Scientist: The target is eL33, a large ribosomal subunit protein from Methanopyrus kandleri, and the site is a patch of strands and adjoining loops.

Target sequence: MSEVKRGVIVNYRMGRHTQDPRQCIIEFEGVESRSEAAQLIGKEVIWKHPETGKVIRGKVVDTHGNNGAVRVRFERGLPGQALGTEVTLK

Starting nanobody: QWQLVESGGGLVQAGGSLRLSCTASGFTFPILVMGWYRQTAGNEREWVAAINSRGNTDYADSVKGRFTISRDNAKNTVYLQMNSLKPEDTAVYYCAAYVSPRRRLSGEFKYWGQGTPVTVSS

The two are predicted to dock like this:
Amino acid sequence: MSEVKRGVIVNYRMGRHTQDPRQCIIEFEGVESRSEAAQLIGKEVIWKHPETGKVIRGKVVDTHGNNGAVRVRFERGLPGQALGTEVTLK
Amino acid sequence: QWQLVESGGGLVQAGGSLRLSCTASGFTFPILVMGWYRQTAGNEREWVAAINSRGNTDYADSVKGRFTISRDNAKNTVYLQMNSLKPEDTAVYYCAAYVSPRRRLSGEFKYWGQGTPVTVSS
């Protein structure tokens, strides 16, 4: 069964000043645990700018915490209005 | 039944200040991000500011340095302090809330208030 999962960017800046600025913390529909989140590692994530439609692609690189959030690395840094916006998981 | 209730809009002279507030209630899922959008007649809603549950904020370039978003997590309330207001800030201001998707299989994540009008006269 193939289903497009939706997610929300809940934080898009990690660490101090030298961390990778392309990484975001994302929560996805129905993903509630670290073990479920781990199954997403390696999957592609699509962010589409809500005003311009510009597409930025990323990949799930790790779990984040124990409640199902993931860390996603995008191909470039998201603009400053990404917080709270929707992504899709491929 | 969920609600987003905005208040604090009104008429103000250019250079003046207003403080908007928005209280969320009745949501069955945790609210992850709250924010503000604004809309002028004939145009799409424009993002203004957002704040997540940990207090991280972000702003549109047009309002940086003049507007400050904050929240009271105990009350599920977000505030927008608007200083140095300009006539181009005139709009209906909408509160938005994004809820956690993790306990859901489908449905809306993003919810809107009814809006509070702000008019900045010169």
């Amino acid at each position: 069964m193939s289903e497009v999962k939706r997610g929300v960017i809940v934080n898009y800046r990690m660490g101090r000043h030298t961390q990778d600025p392309r990484q975001c913390i994302i929560e996805f529909e129905g993903v509630e645990s670290r073990s479920e989140a781990a199954q997403l590692i390696g999957k592609e994530v699509i962010w589409k700018h809500p005003e311009t439609g510009k597409v930025i692609r990323g990949k799930v690189v790790d779990t984040h915490g124990n409640n199902g959030a993931v860390r996603v690395r995008f191909e470039r840094g998201l603009p400053g209005q990404a917080l709270g916006t929707e992504v899709t998981l491929k | 039944q969920w609600q987003l209730v905005e208040s604090g809009g009104g008429l103000v002279q250019a250079g003046g200040s207003l403080r908007l507030s928005c209280t969320a209630s009745g949501f069955t899922f945790p609210i992850l991000v709250m924010g503000w959008y604004r809309q002028t007649a004939g145009n799409e809603r424009e993002w203004v500011a957002a704040i997540n549950s940990r207090g991280n904020t972000d702003y549109a370039d047009s309002v940086k340095g003049r507007f400050t978003i904050s929240r009271d997590n105990a009350k599920n309330t977000v505030y927008l302090q608007m200083n140095s207001l300009k006539p181009e800030d005139t709009a209906v201001y909408y509160c938005a809330a994004y809820v956690s998707p993790r306990r859901r299989l489908s449905g809306e994540f993003k919810y809107w208030g009814q809006g509070t009008p702000v008019t900045v006269s010169s």

How do the two meet?

Colleague: Numbering sequentially along each chain, the binder's CDR3 lies against target R6, V8 and E27 to E32. CDR2 meets target V10 to Y12, while CDR1 and the framework reach the stretch from target G80 to G84. All structures and binding changes here are computed by a model, not measured.

Scientist: Take the candidate N56A+D58N, in CDR2. Binder N56 hydrogen-bonds to target N11, while D58 bonds to target Y12 and rests against Y12 and G80. Does this give the target a stronger partner?

Colleague: Yes, a stronger predicted partner, so both mutations stay. A56 only grazes the target, and N58 keeps the aspartate's contacts. Removing a charge may help, but the two effects can't be separated.

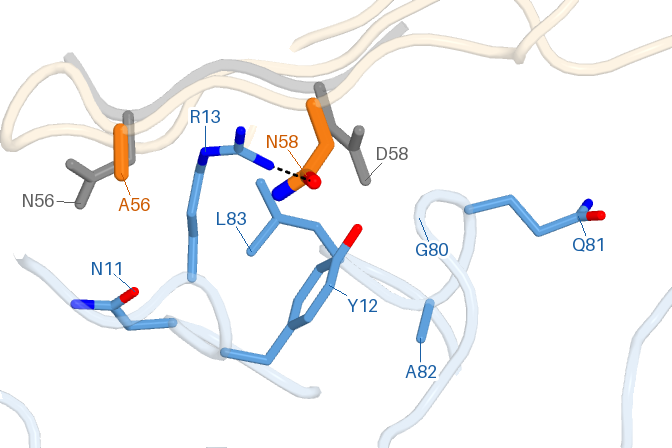
N56A+D58N near target N11, Y12 and G80, with old side chains gray, new ones orange and target residues blue. Only one of the repeated predictions is pictured each time, with dashes for its possible hydrogen bonds; the text follows the consensus of the predictions, so the two can differ.

Scientist: Binder T57, in CDR2, has no steady contact, and the backbone of G107, in CDR3, hydrogen-bonds to target R6. What's the effect of T57W+G107D?

Colleague: Negative, by prediction, so neither stays. W57 finds no lasting partner, while D107 keeps the bond and adds a salt bridge to R6. Binder R104 now sits near that arginine too, and repulsion may offset the gain.

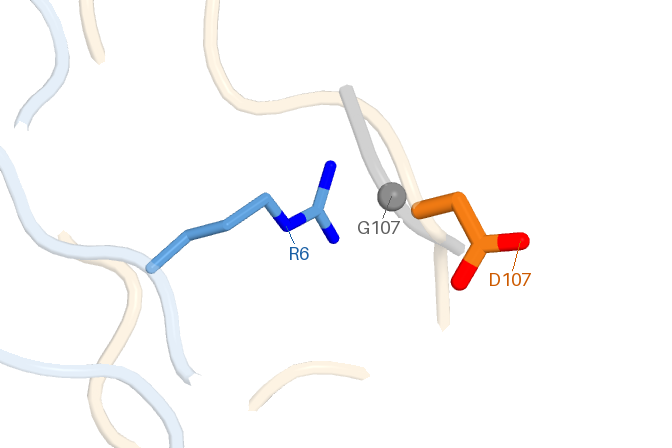
G107D beside target R6.

Scientist: Binder F109, in CDR3, lies against target R6, V8 and E29. True or false: F109L would outperform the best design so far.

Colleague: True, it is predicted to, and it is carried forward. L109 keeps target R6 and V8 but trades E29 for E86. A smaller hydrophobic side chain probably fits these strands better.

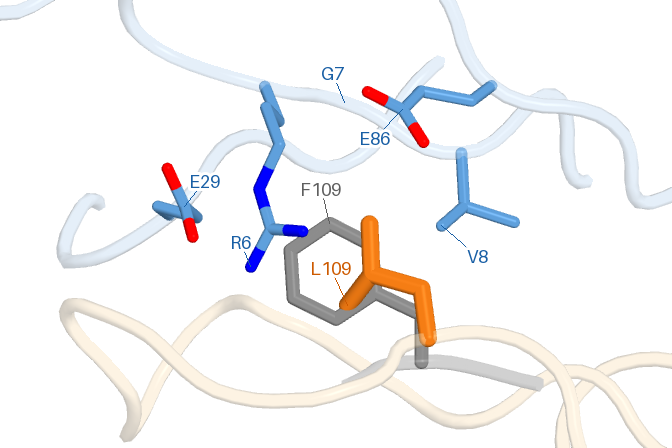
F109L among target R6, V8, E29 and E86.

Scientist: Binder L32, in CDR1, now touches target V8 and E27. L32F would impair recognition. True?

Colleague: True, predicted recognition is badly impaired, and leucine stays. The model can't place the binder with confidence, perhaps because the ring needs more room than it has.

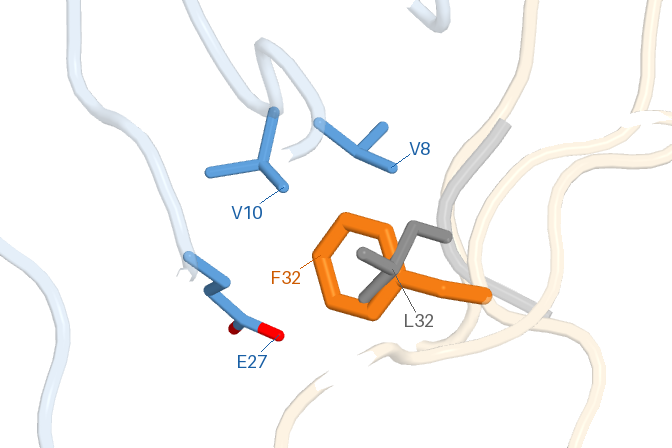
L32F near target V8, V10 and E27.

Scientist: Does L32A+R54D+R103S make a stronger partner? Besides that same leucine, it changes binder R54 in CDR2, which grazes target N11, and R103 in CDR3, which leans on target E32.

Colleague: Yes, stronger in the model, and all three are kept. A32 touches target V10, while D54 and S103 only brush N11 and E32, respectively. Binder N58 gains bonds to the backbone of target Y12 and G80. The binder may seat better, though no single mutation can take the credit.

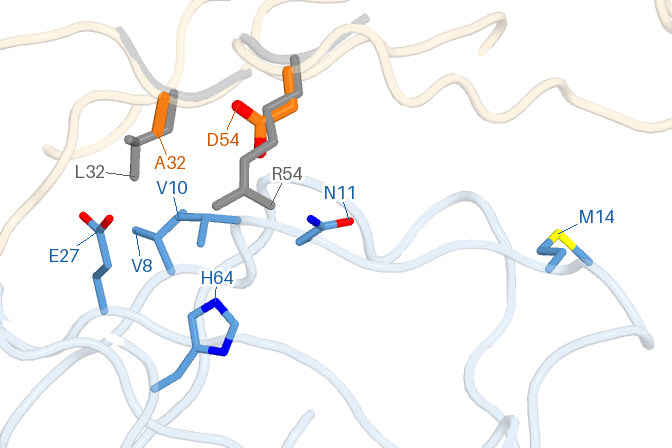
L32A and R54D near target V10, N11 and E27.

Scientist: Binder P101, in CDR3, nestles against target V8, E27, F28 and E29, and shares a backbone hydrogen bond with G30. What's the effect of P101R?

Colleague: Strongly negative in the prediction, with no reliable placement, so proline stays. Its compact ring probably both fits this spot and shapes the loop, which a long, flexible arginine would do poorly.

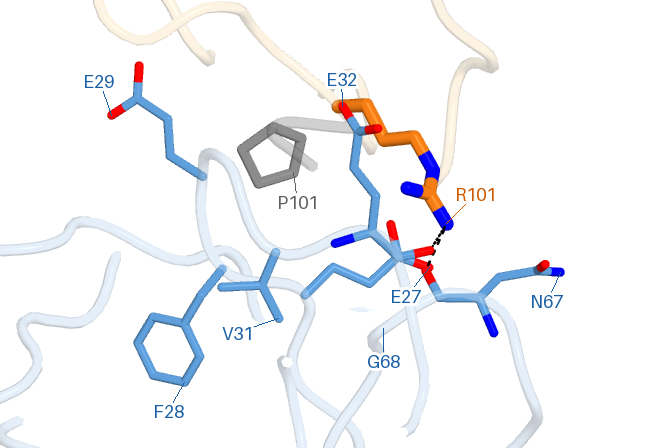
P101R near target E27, F28 and E29.

Scientist: In CDR3, L105 skims target E29 and G30, and L109 contacts target R6, V8 and E86. True or false: L105N+L109S would outperform the best design so far.

Colleague: False, it is expected to underperform by far and is dropped. S109 hydrogen-bonds to target E86, N105 has no stable contact, and binder P101 and R102 lose their backbone bonds to target G30. One polar bond seems a poor exchange for hydrophobic packing, though either mutation could be responsible.

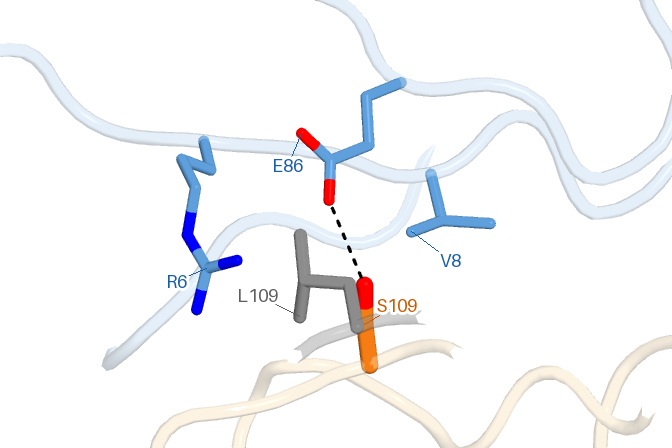
L109S beside target R6, V8 and E86.

Scientist: Binder T57, in CDR2, still makes no steady contact. Would T57I impair recognition?

Colleague: No, predicted recognition improves, and the mutation stays. I57 doesn't engage the target either, and binder N52 loses its contact with target L83, so the contacts don't explain the gain.

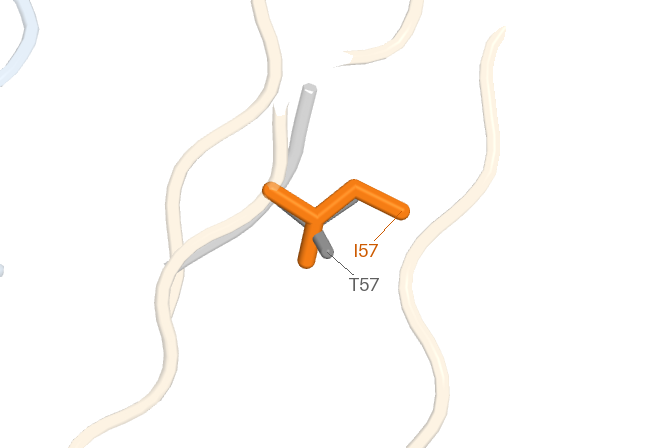
T57I, with no target residue close enough to draw.

Scientist: Binder G107 holds target R6 through its backbone. Does G107Y give a stronger partner?

Colleague: No, a weaker one by prediction, so glycine remains. The R6 bond survives, but binder N58 loses its bonds to the backbone of target Y12 and M14, and new CDR2 bonds to target N11 apparently don't compensate. Bulk here may shift the whole binder.

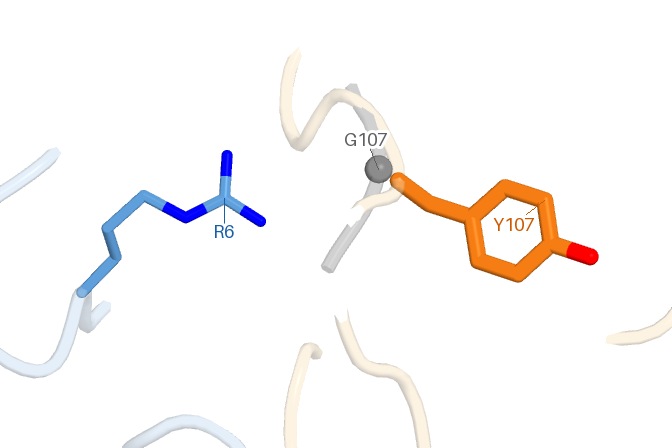
G107Y beside target R6.

Scientist: Binder L109 sits against target R6, V8 and E86. What's the effect of the reversion L109F?

Colleague: Strongly negative, as modelled, so leucine stays. The ring keeps those contacts and adds target E29, but binder A50 loses target L83, Y98 loses T85, and R102 loses its backbone bond to V31. The larger side chain may pry other contacts apart.

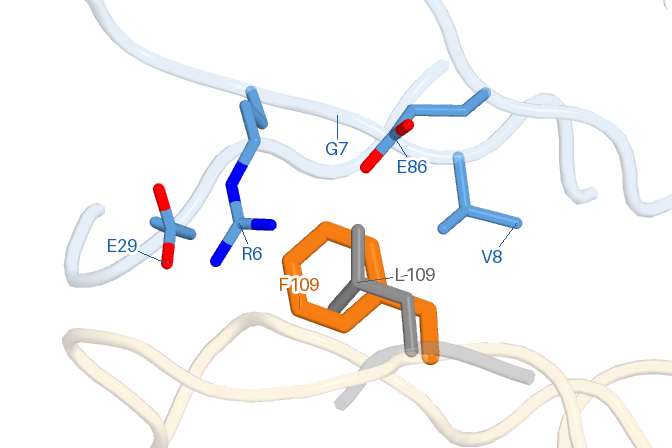
L109F among target R6, V8, E29 and E86.

Scientist: Binder N58 bonds to the backbone of target Y12, M14 and G80, S103 brushes target E32, and L109 sits as before. True or false: N58I+S103P+L109F would outperform the best design so far.

Colleague: False, it is predicted to fall far short and is discarded. No trustworthy complex emerges. L109F is already costly alone, and isoleucine can't make asparagine's side-chain bonds; the proline's share is unknown.

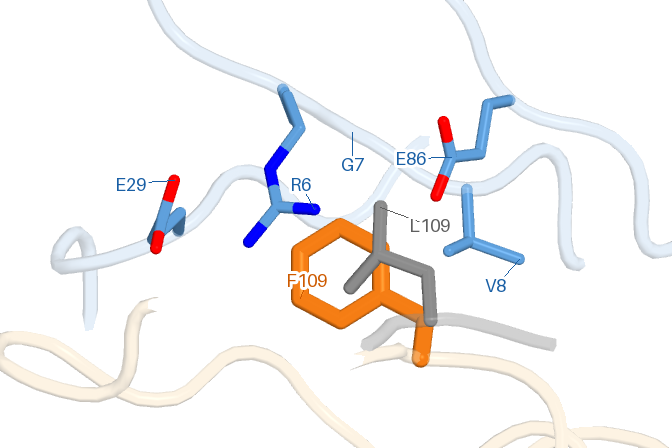
L109F near target R6, V8, E29 and E86.

Scientist: N58I+S103R changes the same backbone-bonding asparagine and the serine by target E32, leaving binder L109 alone. It would impair recognition. True?

Colleague: True, computed recognition suffers, and neither is kept. I58 rests on target Y12 and G80 without hydrogen bonds. R103 regains target E32, but binder R102 loses its salt bridge to target E27. Those polar losses plausibly outweigh the added packing.

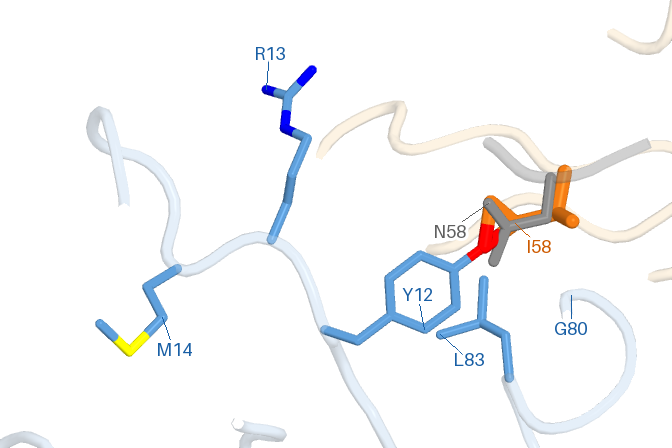
N58I near target Y12, M14 and G80.

Scientist: Does N58L alone, replacing that partner of the target backbone, make a stronger binder?

Colleague: No, a far weaker one in the model, so asparagine stays. L58 touches target Y12, G80 and L83 but bonds to none. Leucine is close to asparagine in size, which suggests the amide's hydrogen bonding is what matters.

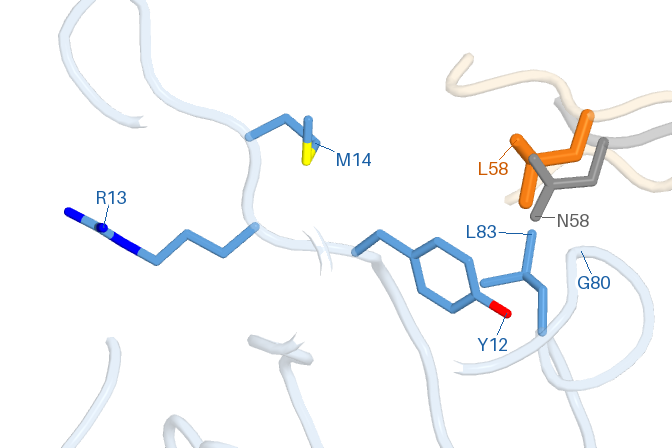
N58L near target Y12, G80 and L83.

Scientist: Binder L105 just reaches target E29 and G30, while L109 rests on target R6, V8 and E86. What's the effect of L105K+L109D?

Colleague: Strongly negative, by prediction, with no convincing arrangement of the complex, so both leucines stay. Aspartate at 109 would give up hydrophobic packing on target V8 and might repel E86, though the lysine could contribute too.

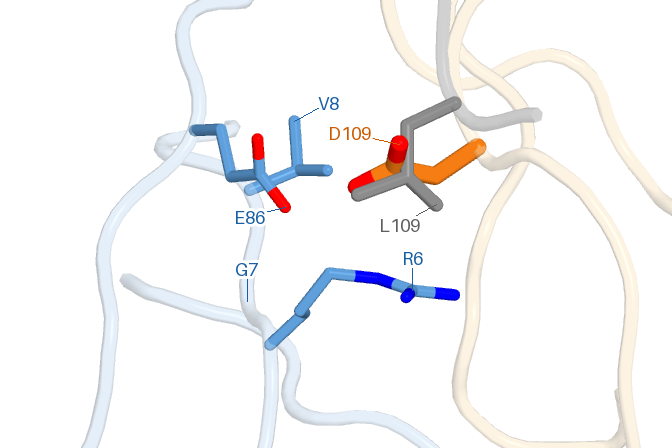
L109D near target R6, V8 and E86.

Scientist: Binder S103 hardly reaches target E32. True or false: S103Y would outperform the best design so far.

Colleague: False, this candidate is predicted to underperform, and serine remains. Tyrosine engages E32 no better, while binder N58 loses its bonds to target Y12 and M14. The ring may disturb the binder's seating without adding anything locally.

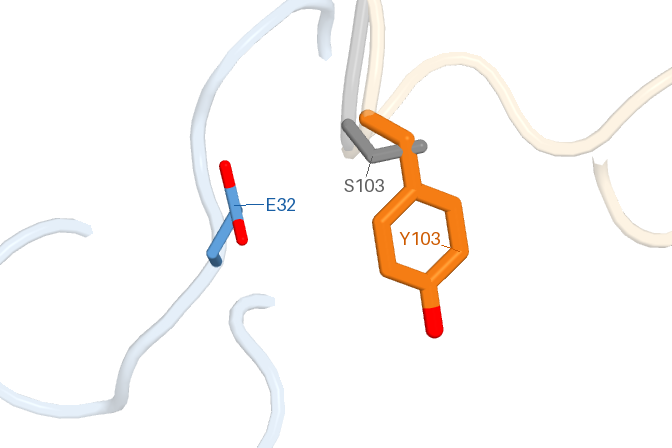
S103Y beside target E32.

Scientist: N58D+L109F restores two starting residues, where N58 grips the target backbone and L109 covers target R6, V8 and E86. Would it impair recognition?

Colleague: Yes, its expected binding is much weaker, and it is set aside. D58 bonds only to target Y12, F109 swaps target E86 for E29, and binder R102 loses its backbone bonds to target G30 and V31. Aspartate lacks asparagine's hydrogen-bond donor, although L109F alone could account for the drop.

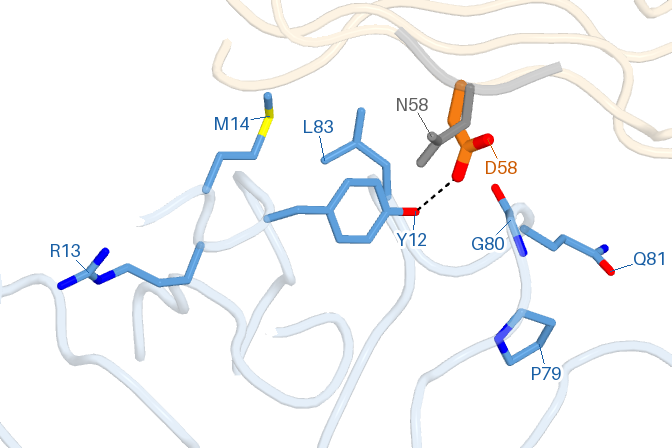
N58D near target Y12, M14 and G80.

Scientist: Binder Y98, in CDR3, lies on target G84 and T85, and L105 skims target E29 and G30. Does Y98N+L105N give a stronger partner?

Colleague: No, a weaker one as modelled, so neither stays. N98 bonds to the backbone of target G84 but loses T85, N105 remains marginal, and binder N58 loses its bonds to the backbone of target Y12 and M14. The broad ring may suit this surface better, but the pair doesn't isolate it.

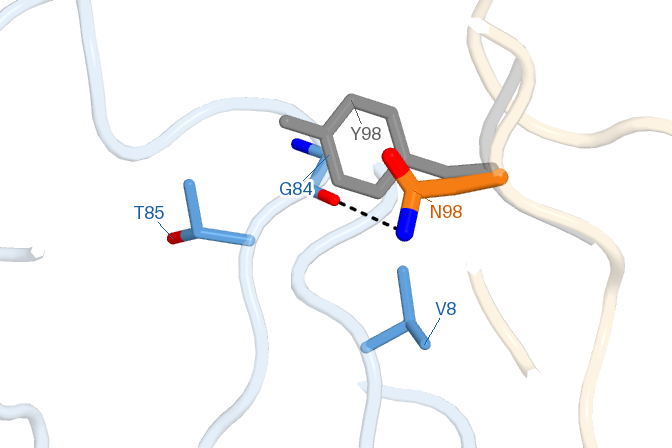
Y98N near target V8, G84 and T85.

Scientist: Binder N58 bonds to the target backbone, V99 in CDR3 grazes target V8, and P101 fits against target V8 and E27 to E29. What's the effect of N58G+V99P+P101S?

Colleague: Strongly negative in the prediction, with no dependable docking, and the candidate is dropped. Removing the amide while moving a proline within CDR3 could undermine both sides of the interface.

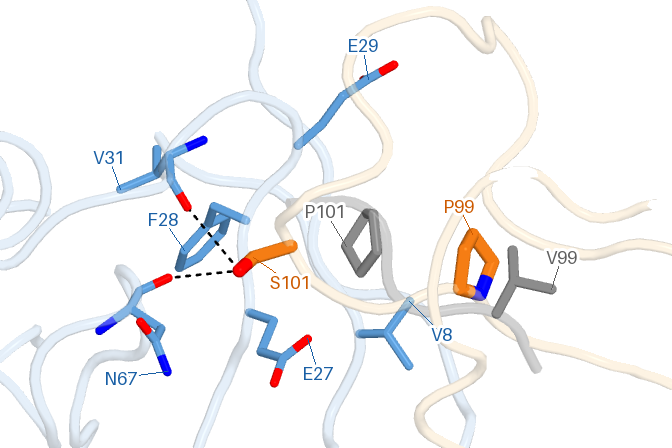
V99P and P101S near target V8, E27, F28 and E29.

Scientist: Which design comes out best overall?

Colleague: The one carrying L32A+R54D+N56A+T57I+D58N+R103S+F109L. It is predicted to bind far better than the start, with a confidently modelled interface.

Final sequence: QWQLVESGGGLVQAGGSLRLSCTASGFTFPIAVMGWYRQTAGNEREWVAAINSDGAINYADSVKGRFTISRDNAKNTVYLQMNSLKPEDTAVYYCAAYVSPRSRLSGELKYWGQGTPVTVSS

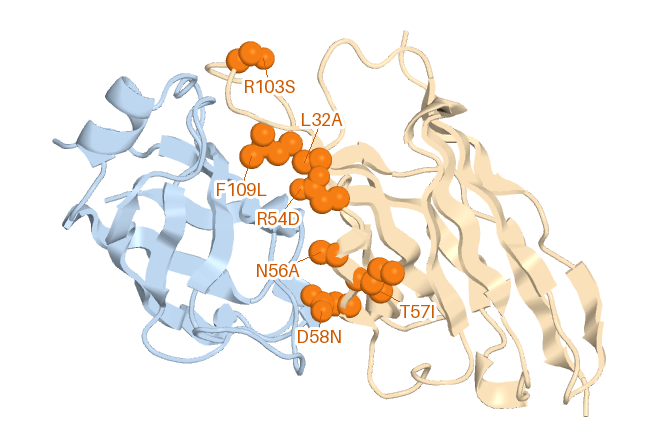
The whole final complex, with the target pale blue, the binder pale orange and side chains that differ from the start as orange spheres.

Scientist: So what does this target want from a binder?

Colleague: The predictions favor partners for its exposed backbone. Binder position 58 does best with asparagine, bonding to target Y12, M14 and G80. In CDR3, compact P101 and the backbones of R102 and R104 meet target G30, while S100 and the positive R102 engage target E27.

They also favor modestly sized hydrophobic packing: leucine at binder 109 against target R6, V8 and E86, and a small residue at 32 by target V10. Binder V33, W47, A50 and Y98 cover the stretch from target G80 to T85.

They disfavor aromatic rings at binder 32, 103, 107 and 109, hydrophobic replacements at 58, and losing P101. Polar residues at 109 also fare badly, though only combinations show this. A new local contact is a poor bargain, in these models, when it costs backbone bonds elsewhere.